# Reshaping a helical minibinder on orotidine 5'-phosphate decarboxylase

The binder covers a patch of the target built from helix ends, strand ends and the loops between them. Phenylalanine and isoleucine side chains offer greasy surface there, exposed backbone offers hydrogen-bonding partners, and both acidic and basic residues lie close by. The target is bacterial orotidine 5'-phosphate decarboxylase, the enzyme that completes the synthesis of UMP. The binder is a 64-residue helical minibinder.

Target sequence: MNNIFEKIIVAVDVINFDEFQVSFSKTKDTFLWYKIHSIFLKEHRRIVDILRENDKKVFLDLKFFDIPATVEKHIMVISDFADMFTVHLLSGKDCLKRVVGVSFEKGVIPVGVSVLTSFSRDDLMDIGIVNDVIDEVLRLVELGVSEGITHFVCSPMEVDVIKNEFPNVKLITPGIRITGQVDDQKRVMTLKEALGKGVDWVVMGRDIMRLNDPREILNYV

Starting binder sequence: MSELEKMKRRLENEELYLEIRKNQIEKEYEKTGGKTSGKKYIRYLETYDRYLKFYEKFLEKLKK

Folding the sequences together gives this model.
Amino acid sequence: MNNIFEKIIVAVDVINFDEFQVSFSKTKDTFLWYKIHSIFLKEHRRIVDILRENDKKVFLDLKFFDIPATVEKHIMVISDFADMFTVHLLSGKDCLKRVVGVSFEKGVIPVGVSVLTSFSRDDLMDIGIVNDVIDEVLRLVELGVSEGITHFVCSPMEVDVIKNEFPNVKLITPGIRITGQVDDQKRVMTLKEALGKGVDWVVMGRDIMRLNDPREILNYV
Amino acid sequence: MSELEKMKRRLENEELYLEIRKNQIEKEYEKTGGKTSGKKYIRYLETYDRYLKFYEKFLEKLKK
Repeated sequence: MNNIFEKIIVAVDVINFDEFQVSFSKTKDTFLWYKIHSIFLKEHRRIVDILRENDKKVFLDLKFFDIPATVEKHIMVISDFADMFTVHLLSGKDCLKRVVGVSFEKGVIPVGVSVLTSFSRDDLMDIGIVNDVIDEVLRLVELGVSEGITHFVCSPMEVDVIKNEFPNVKLITPGIRITGQVDDQKRVMTLKEALGKGVDWVVMGRDIMRLNDPREILNYV
Repeated sequence: MSELEKMKRRLENEELYLEIRKNQIEKEYEKTGGKTSGKKYIRYLETYDRYLKFYEKFLEKLKK
């Protein structure tokens, strides 16, 4: 029942340490998971130390995409502080098999990335992929599953299709808002809708920071 | 994270993978009417064997 705060990954989408401290101070008594991206490249030691000292879980979202030996070295380095990390499924069968092997040994969870949310059908065509976006997502998820990947990032629009084909995989969904309305133009999936679809984690940033008390998130589930 | 916690996470991951694989095998069997190459099932058994061996190591570590 009281696991909702553990299903929300706080997006640390900031570029300096002071902004991280503001976000962390507001969120640390409520949430378990933190996603690190750009700030990692600059402030990783300070941020990681703070998160680990406060018993937080770290989702390192750098979308590793390199030859197998290099990705293995990345995993060996990050395994001391990361709990989950992203690897691009375009890395291929051999790389993914080796990623799973070293990740199991180190006790860290690889999270597969299929088609970047910025990609349209035309973007896929430009790189020689003839599948529609959703078909390519399913193809890459299947590749990941065949090699031992159990966790995936996906867009909200992909949740039902992936769960239908692979009902037991774990899904992490960005692009979730407290309410479905953004200004006047675009509807996005709400936190309530995502949880109802069986998403395992949602990634949220700005909506959490706009609440007076982060525990108010319970009013929107 | 302690060594025991790392081992426990690996066991949980392998259990999840075994569950996912079992579902794929069942789905393929239903879809094909039982006419499969058996490759997924063999890999499932290999994974299950690896899981059991690692679980034994985990239990030995708990005794110490």

In the starting model, most of the contact came from the binder's first helix. Arg9 paired with target Asp83, touched Ile109 and hydrogen-bonded to the backbone of Gly107, although it also sat near the like-charged Lys57. Arg10, Asn13 and Glu14 lay against target Phe104. Further along, Leu16, Tyr17 and Ile20 covered the surface around Gly148, Thr150, Asn168 and Val169, while Lys27 paired with Glu165. From the second helix, Arg43 reached Ser146 and Glu147.

Everything below, structures and outcomes alike, was computed; the changes in binding are predictions, and none was measured.

## Lysine 6 to isoleucine

The first variant carried lysine 6 to isoleucine, near the start of helix 1. It was predicted to perform like the baseline, which stayed as it was. Lys6 had made only marginal contact with target Lys106 and Gly107. Ile6 settled against Gly107 instead. A plausible reading is that a little added hydrophobic contact offset the loss of a lysine that had been doing little.

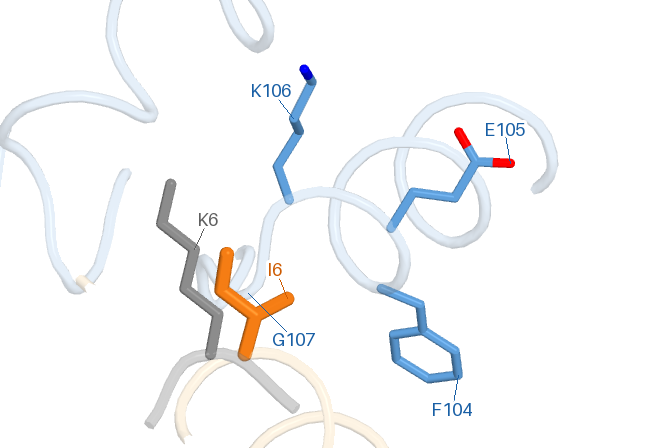
Close-up of lysine 6 to isoleucine, with the old side chain in gray, the new one in orange and target residues Phe104, Glu105, Lys106 and Gly107 in blue. Dashes in these pictures mark polar contacts in a single prediction; the discussion ignores those that don't recur across predictions.

## Tyrosine 17 to aspartate

For the binder carrying tyrosine 17 to aspartate, in the middle of helix 1, association with the target was predicted to be disfavored relative to the baseline, which was kept. Tyr17 had rested its ring on target Gly148 and Thr150. The model could not place Asp17 reliably. The likely cost was the loss of a broad aromatic surface in exchange for a short, charged group.

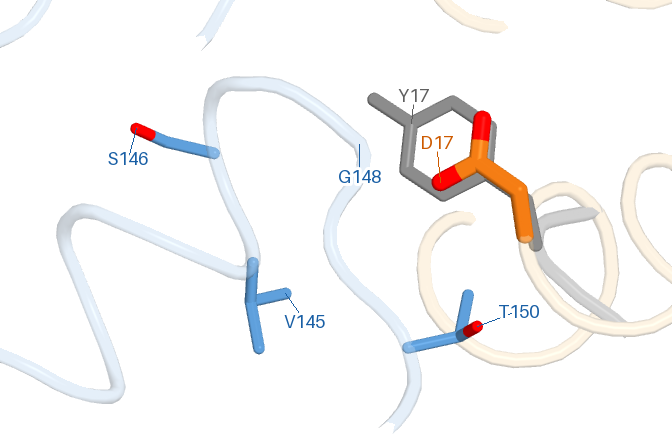
Close-up of tyrosine 17 to aspartate, laid onto the earlier design's pose, with target residues Val145, Ser146, Gly148 and Thr150.

## Arginine 9 to leucine with isoleucine 20 to arginine

In simulations of the complex, the variant pairing arginine 9 to leucine with isoleucine 20 to arginine was predicted to bind less favorably than the baseline, and it was not carried forward. Arg9 had held target Asp83 through a salt bridge; Ile20 had covered Thr150, Asn168 and Val169. Neither replacement had a dependable position. Leucine cannot pair with an acid, and arginine brings charge to a spot that had been filled by a hydrophobic side chain, so either change could have hurt. The pair does not show which mattered more.

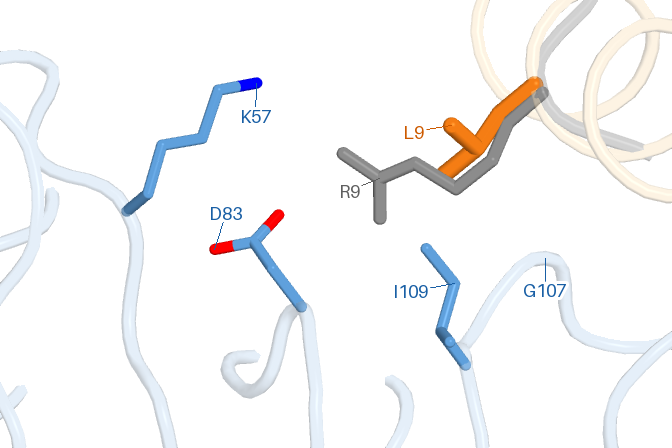
Close-up of arginine 9 to leucine, laid onto the earlier design's pose, with target residues Lys57, Asp83, Gly107 and Ile109.

## Arginine 9 to lysine with asparagine 13 to serine

With arginine 9 to lysine and asparagine 13 to serine adopted together, the target was predicted to be held more weakly, and the baseline stood. Lysine keeps the positive charge of Arg9, yet its contacts with Asp83, Gly107 and Ile109 were not reliably recovered. Ser13, smaller than the asparagine that had touched Phe104, was also poorly defined. Lost contact at both positions may have contributed, but the two effects cannot be separated.

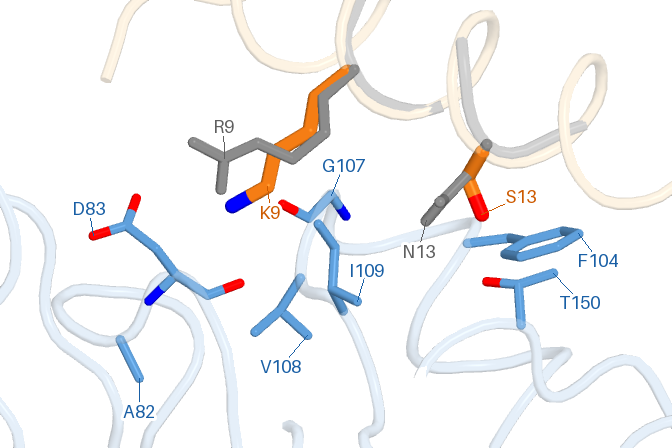
Close-up of arginine 9 to lysine and asparagine 13 to serine, laid onto the earlier design's pose, with target residues Ala82, Asp83, Phe104, Gly107, Val108, Ile109 and Thr150.

## Asparagine 23 to aspartate with arginine 43 to lysine

This variant combined asparagine 23 to aspartate, on helix 1, with arginine 43 to lysine, on helix 2. It was predicted to perform like the baseline, which remained in place. Asn23 had only grazed target Pro167 and Asn168, whereas Asp23 sat more firmly against Pro167. Arg43 had paired with Glu147 and hydrogen-bonded to the backbone of Ser146; Lys43 was left with faint contact to both. The small gain may have balanced the loss, or neither may have counted for much.

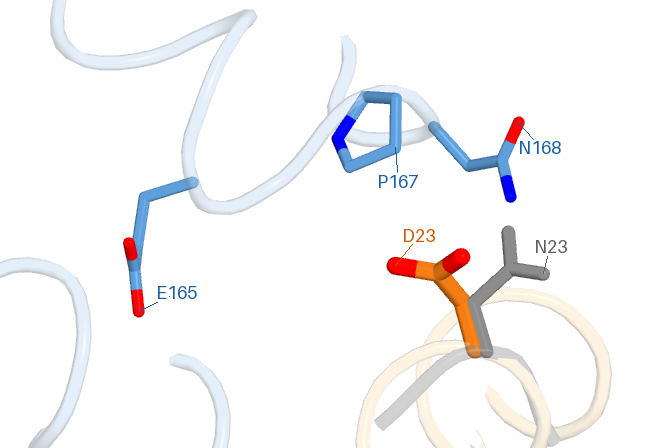
Close-up of asparagine 23 to aspartate, with target residues Glu165, Pro167 and Asn168.

## Lysine 6 to glutamine

For the binder carrying lysine 6 to glutamine, association was predicted to be disfavored relative to the baseline, which did not change. Gln6 is polar but uncharged, and the model gave it no settled position near target Lys106 and Gly107. Because Lys6 had made so little contact to begin with, the contacts do not really explain the drop. Loss of positive charge alone is not a sufficient reason, since isoleucine lacks it too.

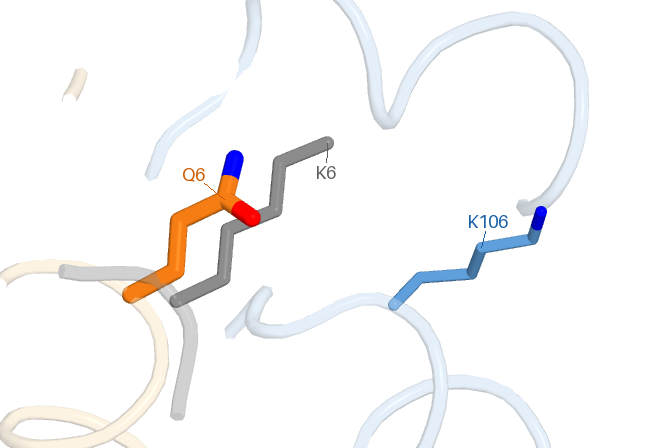
Close-up of lysine 6 to glutamine, with target residue Lys106.

## Methionine 1 to tryptophan

In simulations of the complex, the methionine 1 to tryptophan variant was predicted to bind less favorably than the baseline, so it was set aside. Met1, in the loop ahead of helix 1, had made only slight contact with target Arg52 and Gly107. Trp1 offered a much larger aromatic surface, but the model did not place it with confidence. Size without a defined resting place probably brought no benefit; why it was worse than neutral is unclear.

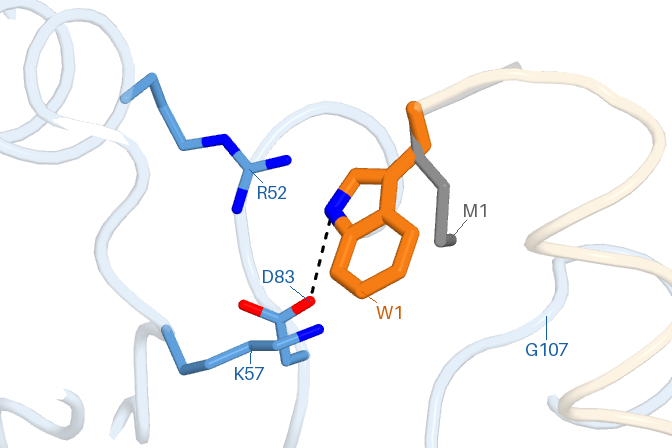
Close-up of methionine 1 to tryptophan, with target residues Arg52, Lys57, Asp83 and Gly107.

## Lysine 6 to glutamate

With lysine 6 to glutamate adopted, the target was predicted to be held more weakly, and the baseline was retained. The substitution reversed the charge beside target Lys106, which might have been expected to help. Yet Glu6 had no reliable position, so there is no sign that an attraction to Lys106 was captured. The contacts leave the size of the penalty unexplained.

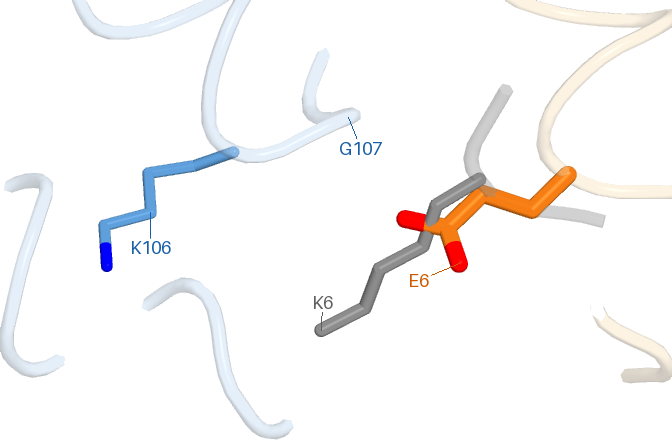
Close-up of lysine 6 to glutamate, with target residues Lys106 and Gly107.

## Arginine 10 to lysine with asparagine 13 to aspartate

The variant with arginine 10 to lysine and asparagine 13 to aspartate was predicted to underperform the baseline, which was kept. Arg10 and Asn13 had both lain against target Phe104, and neither replacement was placed reliably there. A charged aspartate is poorly suited to an aromatic, hydrophobic neighbor, which may be part of the answer, but the lysine came with it and the blame cannot be assigned.

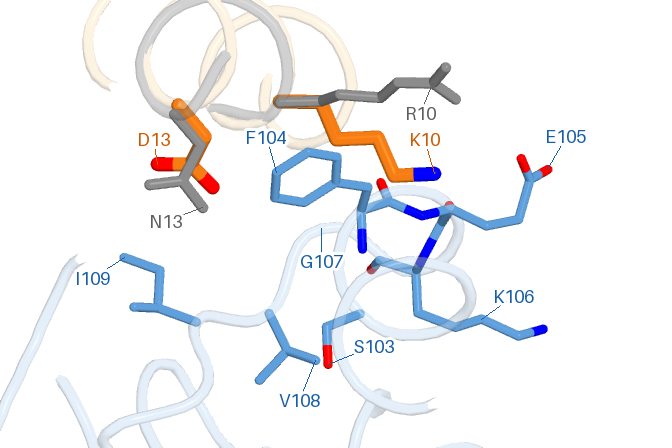
Close-up of arginine 10 to lysine and asparagine 13 to aspartate, laid onto the earlier design's pose, with target residues Ser103, Phe104, Glu105, Lys106, Gly107, Val108 and Ile109.

## Arginine 43 to tyrosine

For the binder carrying arginine 43 to tyrosine, association was predicted to be on par with the baseline, which stayed unchanged. Tyr43 kept no lasting contact with the target, so the links to Ser146 and Glu147 were gone. Elsewhere, Arg10 gained a hydrogen bond to the backbone of Phe104 and contact with Glu105, and binder Phe54 reached Phe104, while Asn13 lost its contact there. These shifts may have made up for the missing salt bridge.

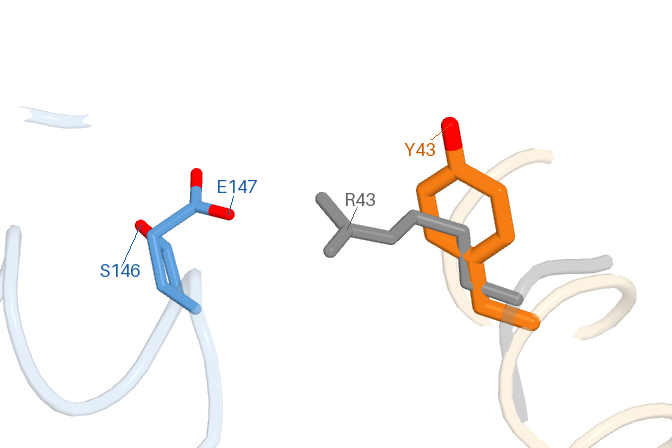
Close-up of arginine 43 to tyrosine, with target residues Ser146 and Glu147.

## Lysine 6 to proline

In simulations of the complex, the lysine 6 to proline variant was predicted to bind less favorably than the baseline, and it was not adopted. Pro6 had no dependable position near target Lys106 or Gly107. Here the likelier problem lies within the binder: proline fits poorly inside a helix, and this helix carries most of the interface.

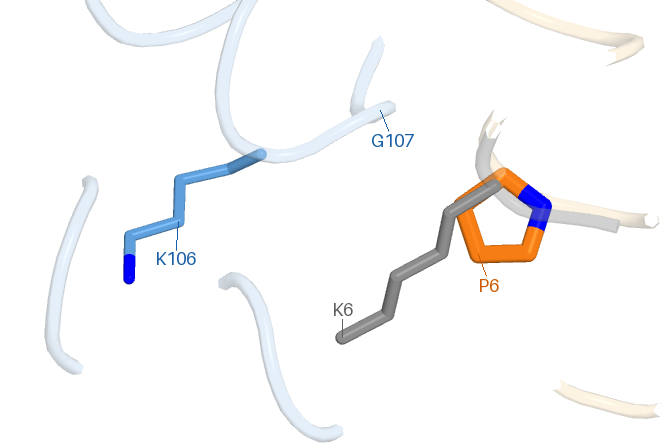
Close-up of lysine 6 to proline, with target residues Lys106 and Gly107.

## Tyrosine 17 to lysine

With tyrosine 17 to lysine adopted, the target was predicted to be held more weakly, leaving the baseline as it was. The aromatic contact with target Gly148 and Thr150 was replaced by a flexible, positively charged chain that the model could not settle. Aspartate had also fared worse here, so charge of either sign seems a poor substitute for the ring.

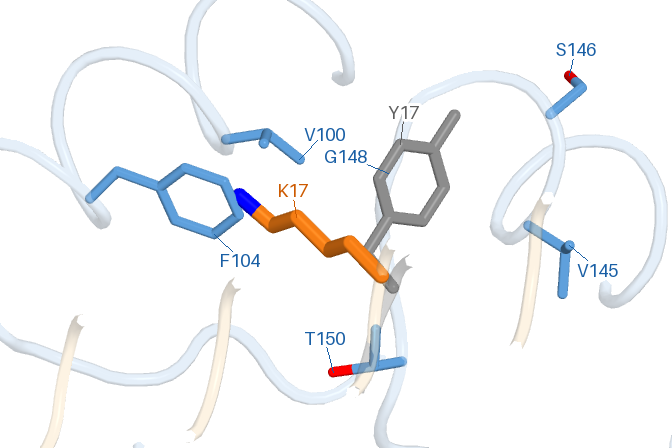
Close-up of tyrosine 17 to lysine, laid onto the earlier design's pose, with target residues Val100, Phe104, Val145, Ser146, Gly148 and Thr150.

## Arginine 43 to serine

The arginine 43 to serine variant was predicted to perform like the baseline, which was retained. Ser43 is too short to replace the arginine's reach, and it kept no stable contact with Ser146 or Glu147. As with tyrosine, Arg10 gained a hydrogen bond to the backbone of Phe104 and binder Phe54 moved against that residue, while Asn13 let go of it. That rearrangement may have covered the loss.

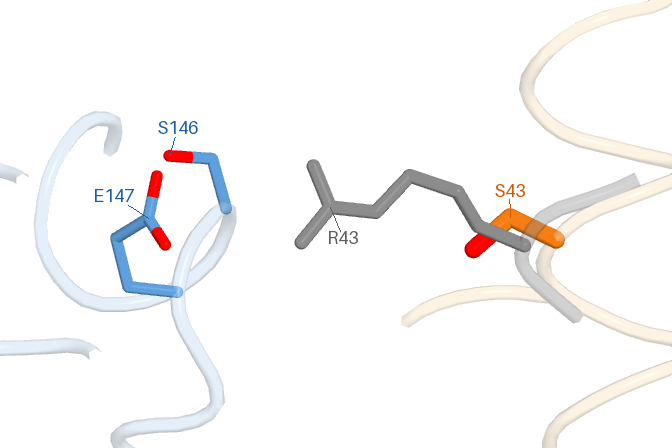
Close-up of arginine 43 to serine, with target residues Ser146 and Glu147.

## Arginine 43 to asparagine

For the binder carrying arginine 43 to asparagine, association was predicted to be on par with the baseline, which again stood. Asn43 lost the salt bridge with target Glu147 and the hydrogen bond to the backbone of Ser146, and no contact appeared elsewhere in compensation. The simplest inference is that the arginine's links, at the edge of the interface, contributed little to predicted binding.

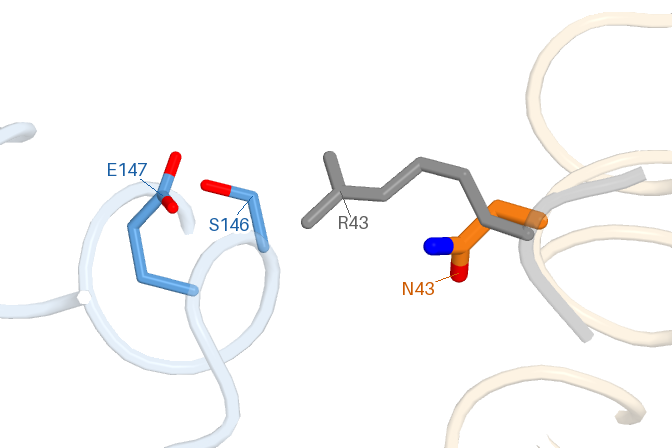
Close-up of arginine 43 to asparagine, with target residues Ser146 and Glu147.

## Asparagine 13 to methionine with glutamate 14 to glutamine

In simulations of the complex, the variant joining asparagine 13 to methionine with glutamate 14 to glutamine was predicted to bind more favorably than the baseline, and it became the new one. Met13 still touched target Phe104 and now extended to Val108 and Ile109. Gln14 kept the contact with Phe104 without glutamate's negative charge. Tyr17 lost its contact with Thr150. The wider hydrophobic contact of Met13 is an attractive explanation, but the substitutions were not tested apart.

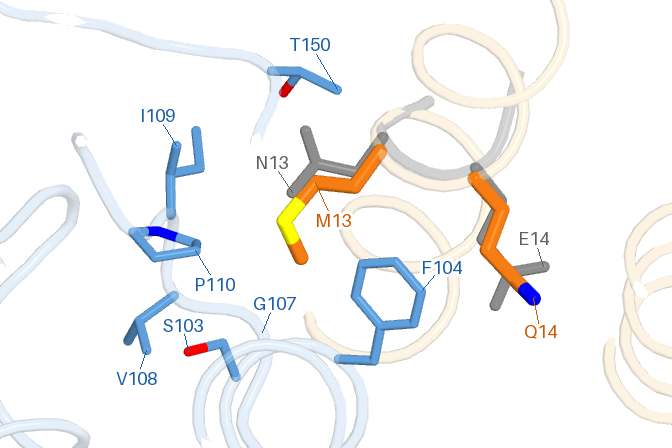
Close-up of asparagine 13 to methionine and glutamate 14 to glutamine, with target residues Ser103, Phe104, Gly107, Val108, Ile109, Pro110 and Thr150.

## Arginine 10 to serine

With arginine 10 to serine adopted on this updated baseline, the target was predicted to be held more tightly, and the variant was carried forward. Ser10 stayed against Phe104 and added a hydrogen bond to its backbone. Lys6 gained one to the backbone of Ser79, and Tyr17 one to that of Ser146. Arg9 lost its packing against Gly107, and Ile20 its contact with Val145. A small polar side chain apparently suited this spot better than a long charged one.

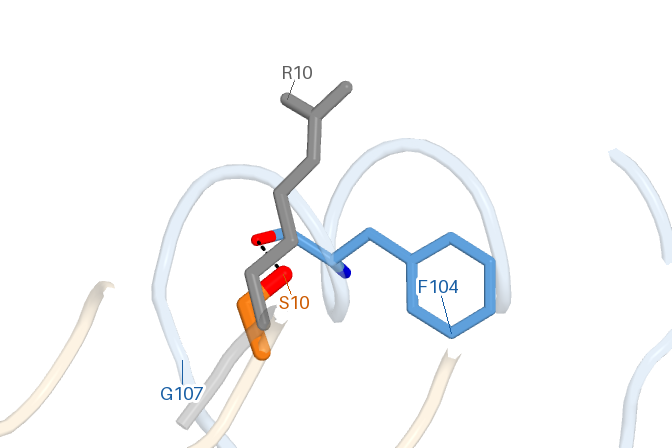
Close-up of arginine 10 to serine, with target residues Phe104 and Gly107.

## Tyrosine 17 to asparagine

The tyrosine 17 to asparagine variant was predicted to outperform the baseline by a large margin, and it replaced it. Asn17 kept contact with Gly148 but gave up the tyrosine's hydrogen bond to the backbone of Ser146. Arg21 took up a bond to that same backbone, Gln24 formed one to the backbone of Glu165, and Ile20 regained Val145. A smaller, uncharged side chain may have let these neighbors engage.

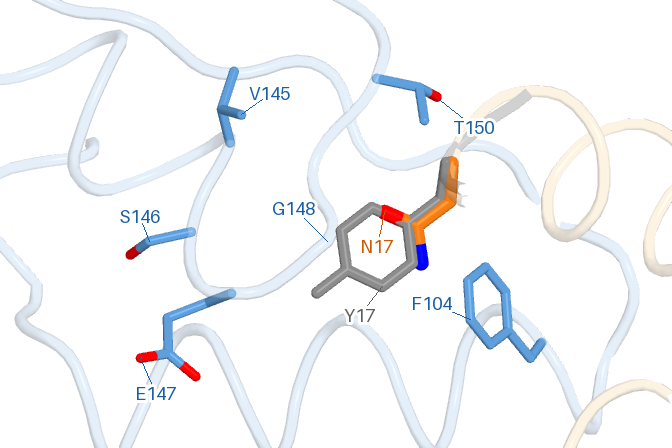
Close-up of tyrosine 17 to asparagine, with target residues Phe104, Val145, Ser146, Glu147, Gly148 and Thr150.

## The resulting design

The best design overall was this last variant, with Ser10, Met13, Gln14 and Asn17. It was predicted to bind far better than the starting binder, through a confidently modelled interface.

Final binder sequence: MSELEKMKRSLEMQELNLEIRKNQIEKEYEKTGGKTSGKKYIRYLETYDRYLKFYEKFLEKLKK

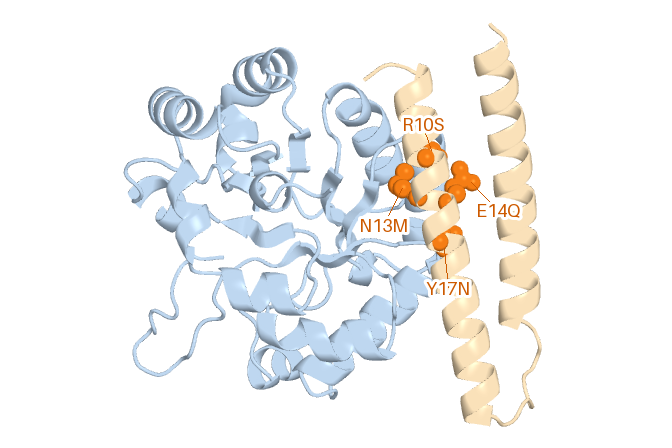
The whole final complex, with the target in pale blue, the binder in pale orange and the side chains that differ from the start as orange spheres.

## What this target wants from a binder

The predictions favor one well-fitted helix that matches hydrophobic side chains to the target's greasy patches and polar ones to its exposed backbone. Around Phe104, Val108 and Ile109, they favor methionine at position 13, beside glutamine at 14, though that pair was only tried together. At position 10, a small polar serine was preferred to arginine. At 17, neutral asparagine was strongly favored, whereas aspartate and lysine are best avoided, with the caution that they were tried in an earlier background.

Arg9, facing Asp83, and Ile20, lying among Val145, Thr150, Asn168 and Val169, look worth keeping. The evidence is indirect, because every change at either position came with another. Arg21, Gln24 and Lys27 extend the polar contacts along the same helix.

Position 6 is best left as lysine: isoleucine was tolerated, but glutamine, glutamate and proline were disfavored. Tryptophan at position 1 was disfavored too. Position 43 is forgiving, since no replacement there shifted the prediction appreciably, even when its salt bridge was lost. A visible contact, then, is not always one that the predicted binding depends on.